The target is an ABM domain-containing protein: MTAVQFVLIIHDVADYDAWKAVFDDAASLRRDAGELSYQVLCDDTDPNRVVHFSQWRSLAEARNFFESERLVEIRAHAGVESPAFLYLNQRASGDLRRSPTSLGVGAGRKQCAVEPGG

The starting binder is a nanobody, numbered sequentially along its chain: EVQLVESGGGLVQPGRSLTLSCAASGFSIRYLLMGWYRQAPGKQRELVAAIVSSYTKYADSVKGRFTISRDNAKNSIYLQMNSLRPEDTALYYCARILYNGYRIEVLVWGQGTQVTVSS

All structures and binding outcomes here are computational predictions, and none has been measured.

Relative to the starting design, is the V52I/Y55S/L98N variant a tighter or a looser binder? It is predicted to be far looser. In the starting binder, V52 rests against target A18 and V22, and L98 against A76, while Y55 hydrogen-bonds to D15 and lies over D17 and A18. The variant has no reliable bound structure, and the blame cannot be divided among its three mutations.

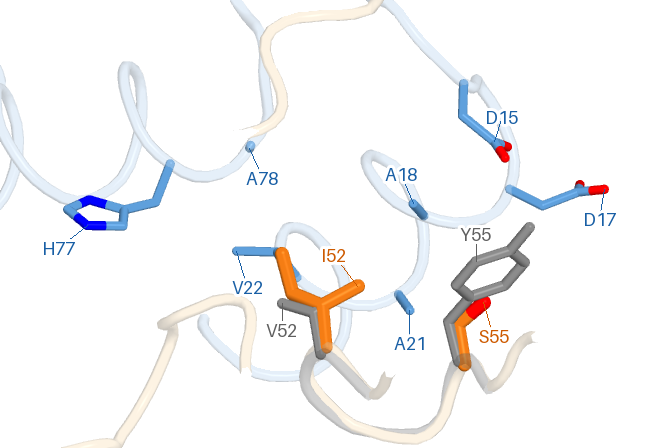
Y55S and V52I are overlaid on the earlier pose near target D15, A18 and V22, with old side chains in gray, new ones in orange and target residues in blue. Each close-up shows one of several predicted models, with close polar atoms joined by dashes; a bond that most other predictions lack is treated as absent in the text.

Does R30H/L32T/Y55S damage the interface? Yes, predicted binding suffers badly, and no convincing complex emerges. The mutations put several contacts at risk together: in CDR1, binder R30 forms a salt bridge with target D25 and L32 leans on H77, while in CDR2, Y55 reaches D15.

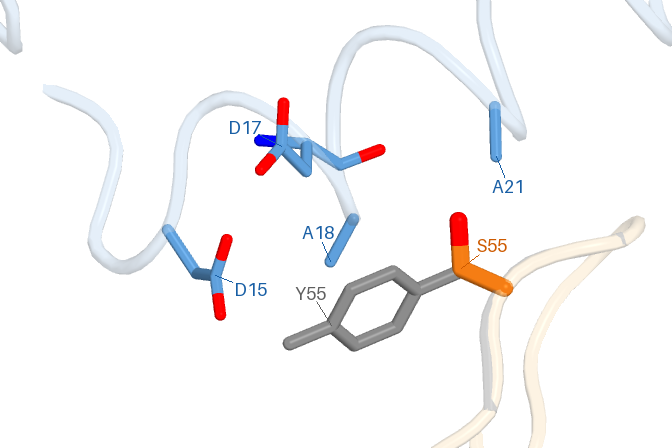
Y55S is overlaid on the earlier pose beside target D15, D17, A18 and A21.

What consequence does G101W have for binding? Modelled binding becomes much weaker. Binder G101 in CDR3 only grazes target A14, and with tryptophan there the nanobody cannot be placed with confidence. The large ring may not fit, or the loop may need glycine's flexibility.

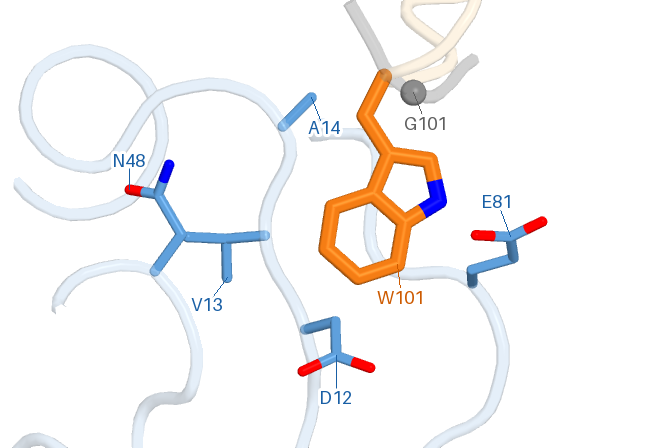
G101W is overlaid on the earlier pose near target A14, N48 and E81.

What happens when the binder carries R30H alone? Predicted binding deteriorates sharply, leaving no dependable pose. Histidine is shorter than arginine and mostly uncharged, so it probably cannot maintain the salt bridge to target D25.

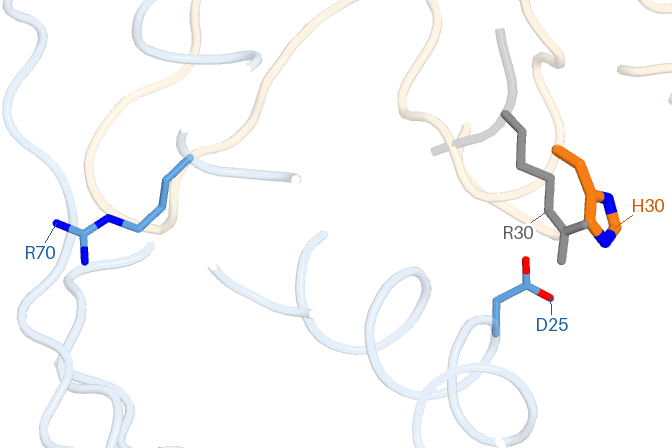
R30H is shown with target D25 and R70.

Does Y102K weaken or strengthen binding? It strengthens predicted binding greatly, and this variant becomes the best design so far. The tyrosine in CDR3 only brushes target A14, and the lysine only brushes A14 and N48, while binder L98 loses its contact with A76. A positive charge may suit this acidic face of the target, but the contacts themselves do not explain the gain.

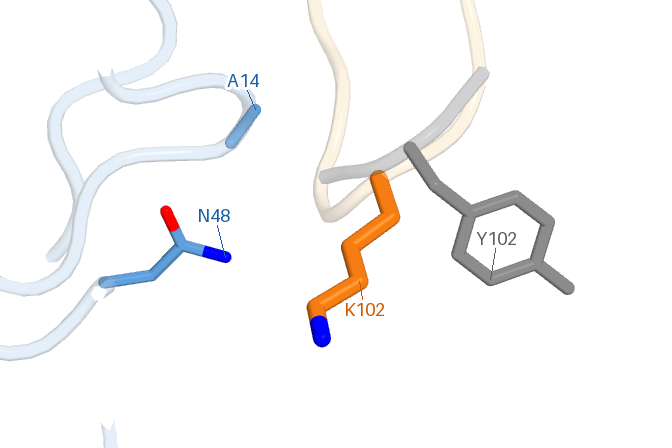
Y102K is shown with target A14 and N48.

With Y102K carried forward, would R30K/V52L/I97L be expected to raise or lower binding? Lower it, and by a lot, with no trustworthy pose. These swaps look conservative, yet lysine may not reproduce arginine's bridge to target D25, and leucine presents a different shape to A18 and V22. Binder I97 has only a glancing contact with H77 beforehand, but any of the three could be responsible.

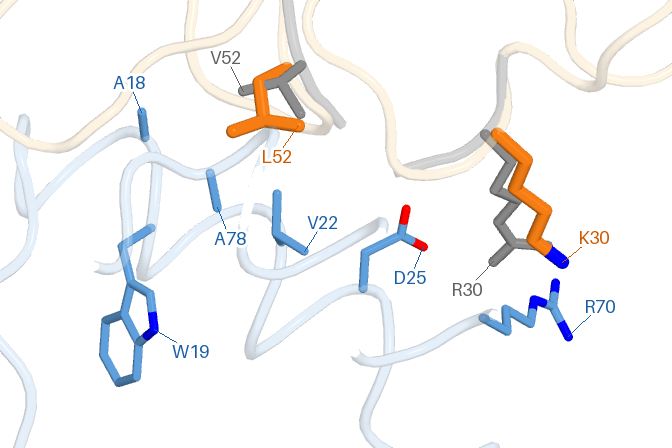
V52L and R30K are overlaid on the earlier pose near target A18, V22 and D25.

Is the Y55G variant a tighter or a looser binder than the best design so far? Much looser, by prediction, and its placement is uncertain. Glycine removes both the ring that covers target D17 and A18 and the hydroxyl that can bond to D15, which suggests that this tyrosine is an anchor.

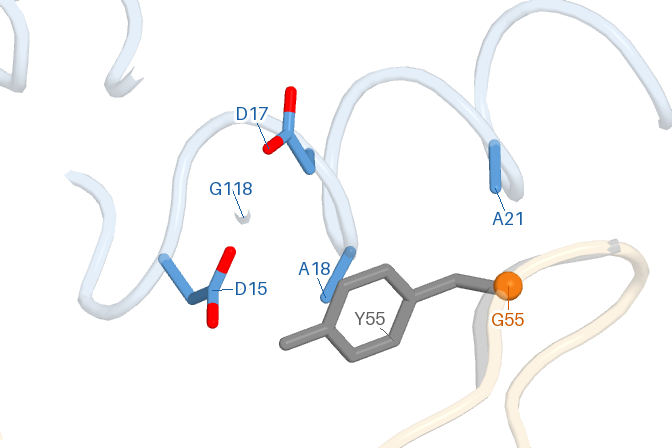
Y55G is overlaid on the earlier pose beside target D15, D17, A18 and A21.

Does Y99R harm the interface? No, binding is expected to hold at about the same level, and the mutation is not kept. In CDR3, Y99 touches target A14 and D15, whereas arginine retains only A14. The binder's framework R70 loses a salt bridge to D25, and its R96 loses a hydrogen bond to H77. Gains may offset this: the backbone of binder L33 bonds to H77, Y55 settles against D15, and L98 returns to A76.

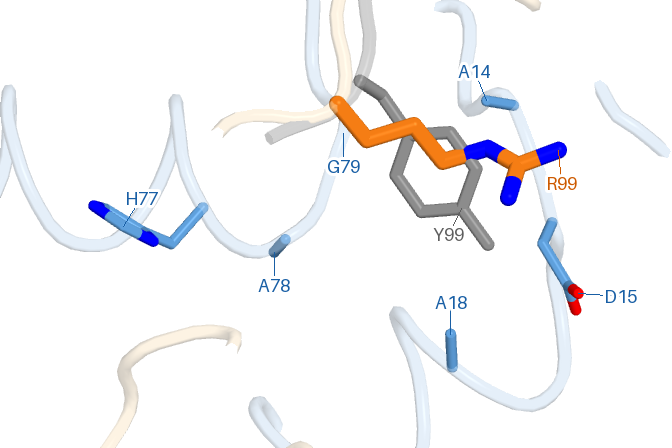
Y99R is shown with target A14, D15, A78 and G79.

What does Y55S do to binding on its own? Computed binding becomes far weaker, with no reliable complex. Serine keeps a hydroxyl, but is probably too short to reach target D15 or cover D17 and A18. This mutation could be enough to account for the two earlier variants that contain it.

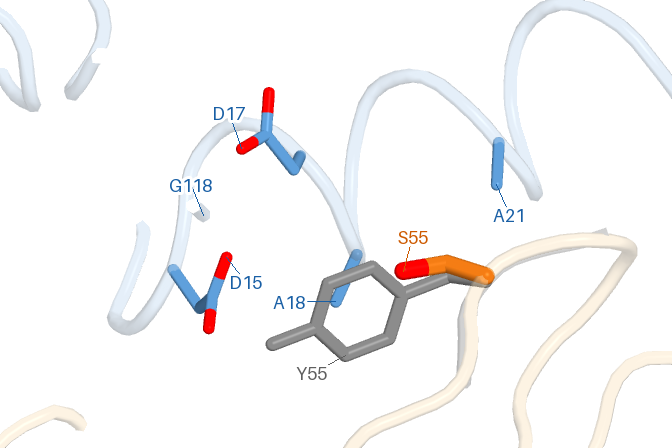
Y55S is overlaid on the earlier pose near target D15, D17, A18 and A21.

What happens when the binder carries V52I as its only new mutation? Predicted binding improves, so V52I joins Y102K in the best design so far. Valine contacts target A18 and V22, while isoleucine, one carbon larger, contacts V22 and H77. Nearby, binder L32 gains E73, L98 gains A76, and the L33 backbone bonds to H77. This closer fit along the target helix may outweigh the losses: hydrogen bonds from binder R96 to H77 and from G101 to E81, and the contact of Y99 with D15.

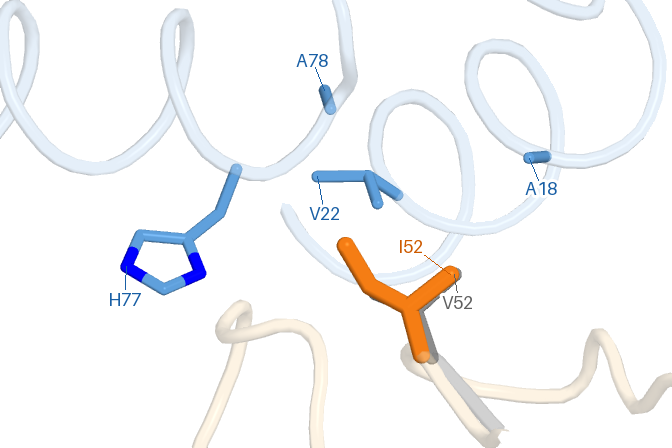
V52I is shown with target A18, V22, H77 and A78.

Does S53V/Y55V/L98Q weaken or strengthen binding? It weakens modelled binding severely, and no clear pose remains. Valines cannot supply the side-chain hydrogen bonds from binder S53 to target D25 or from Y55 to D15, and glutamine puts a polar group where L98 meets A76 and H77. Losing Y55 may be sufficient, although the effects are not separated here.

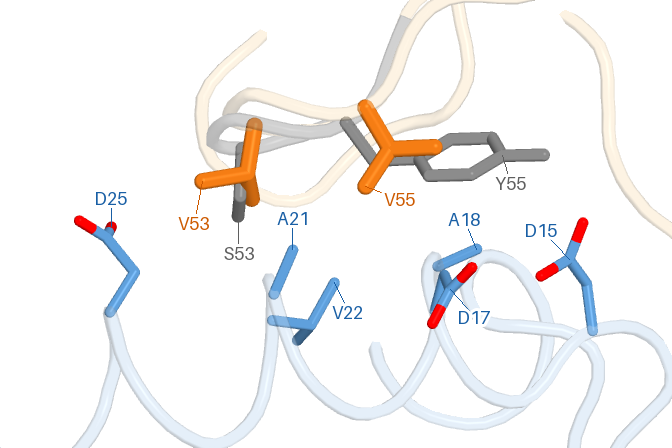
S53V and Y55V are shown with target D15, D17, A18, A21, V22 and D25.

Would Y55R/R96G/Y99F be expected to raise or lower binding? Lower it substantially, again without a credible complex. Besides replacing Y55, the variant removes the salt bridge from binder R96 to target E73 and strips the hydroxyl from Y99 beside A14. The share due to each is unknown.

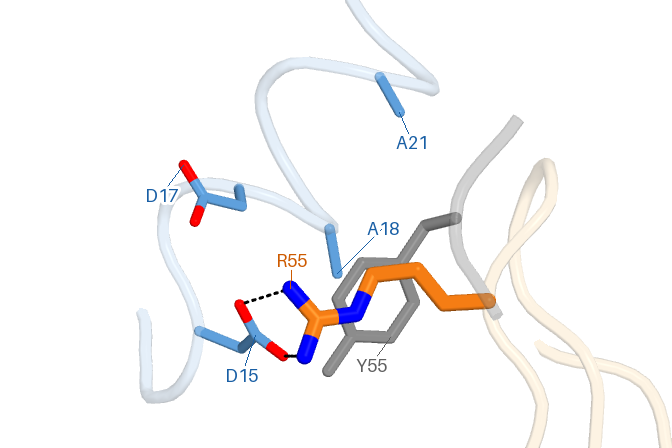
Y55R is shown with target D15, D17, A18 and A21.

Is Y31F/L32T/I97M a tighter or a looser binder than the best design so far? It is predicted to be tighter, and all three mutations are carried forward. Binder F31 gives up target V22 but still nestles against D25, A26, L29 and I74, a largely nonpolar patch that plausibly suits phenylalanine. T32 keeps target H77 and drops E73, and M97 preserves the backbone hydrogen bond to H77. The new contacts come from binder Y99, which now meets A78 and G79 and forms a backbone-to-backbone hydrogen bond with A76. CDR3 may be better seated, though no single mutation can take the credit.

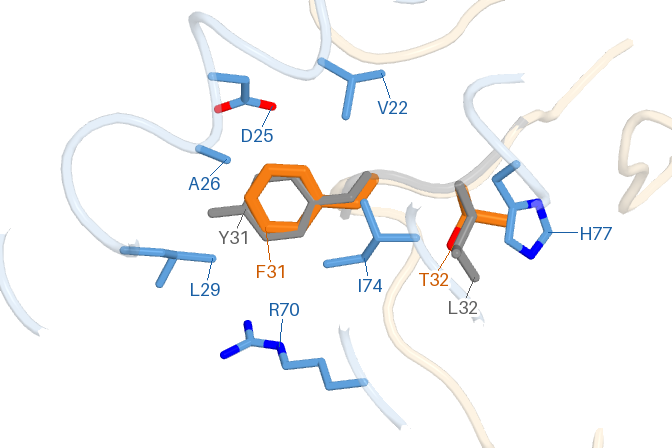
Y31F and L32T are shown with target V22, D25, A26, L29, I74 and H77.

Does Y99R damage the interface in this new setting? Yes, predicted binding suffers. Arginine keeps target A14 and G79 but loses A78 and the backbone bond to A76. The swap was neutral earlier, perhaps because the tyrosine did not yet have those contacts to lose.

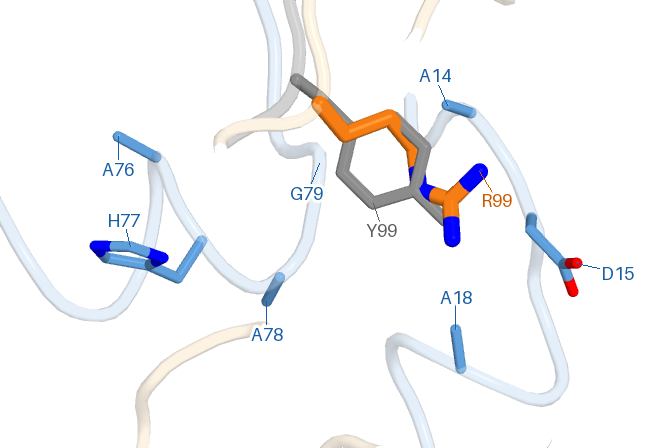
Y99R is shown with target A14, A76, A78 and G79.

What consequence does the reversal I52V have? Essentially none: computed binding is about the same, and I52 stays. Valine keeps target V22 and trades H77 for A18, while binder L98 also lets go of H77. Isoleucine's earlier advantage seems to depend on the surrounding residues.

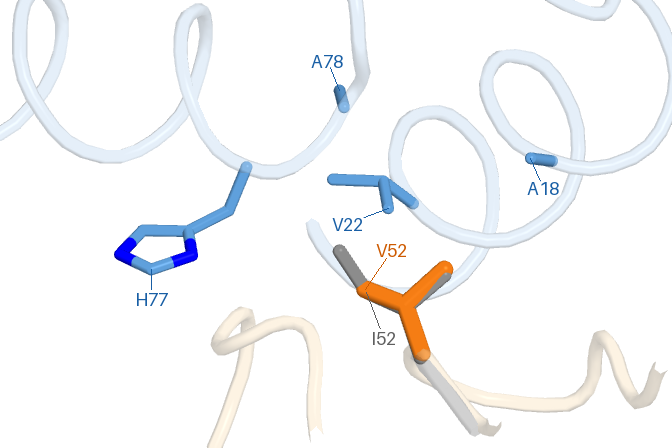
I52V is shown with target A18, V22, H77 and A78.

What happens when the binder carries S53A? Predicted binding deteriorates. Alanine at this CDR2 position still sits against target A21, V22 and D25, but the hydrogen bond to D25 is gone, which points to the serine hydroxyl as the useful part.

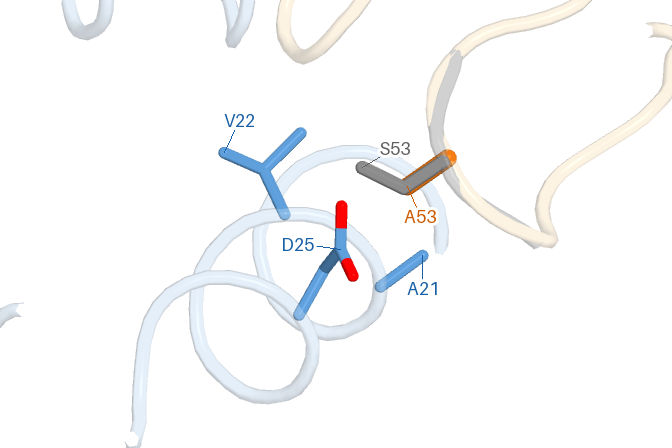
S53A is shown with target A21, V22 and D25.

The best design overall carries Y31F/L32T/V52I/I97M/Y102K and is predicted to bind far better than the start, with a confidently modelled interface: EVQLVESGGGLVQPGRSLTLSCAASGFSIRFTLMGWYRQAPGKQRELVAAIISSYTKYADSVKGRFTISRDNAKNSIYLQMNSLRPEDTALYYCARMLYNGKRIEVLVWGQGTQVTVSS

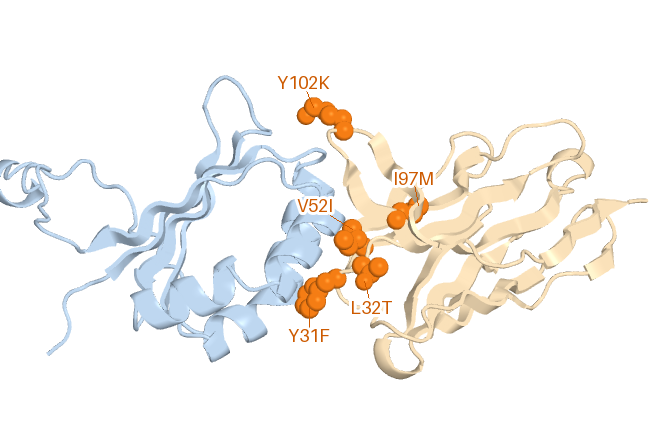
The final complex shows the target in pale blue and the binder in pale orange, with side chains that differ from the start as orange spheres.

Against this target, the predictions favor a binder that gives the acidic residues polar partners and covers the nonpolar helix surfaces between them. The best-supported choices are arginine at binder position 30 and serine at 53, both engaging target D25, and tyrosine at 55, spanning D15, D17 and A18. Binder R70 and R96 add salt bridges to D25 and E73, though neither is tested alone.

For packing, the favored binder has an aromatic ring at 31 against target L29 and I74, isoleucine or valine at 52 against V22, and L98 and Y99 along the stretch from A76 to G79. Its backbone at 33 and 97 hydrogen-bonds to target H77. At the edge of the interface, lysine is strongly preferred to tyrosine at binder position 102, despite little direct contact.

The predictions argue against shrinking binder Y55, removing the S53 hydroxyl, and placing histidine at 30 or tryptophan at 101. They also disfavor arginine at 99 once the tyrosine there is seated against target A76, A78 and G79.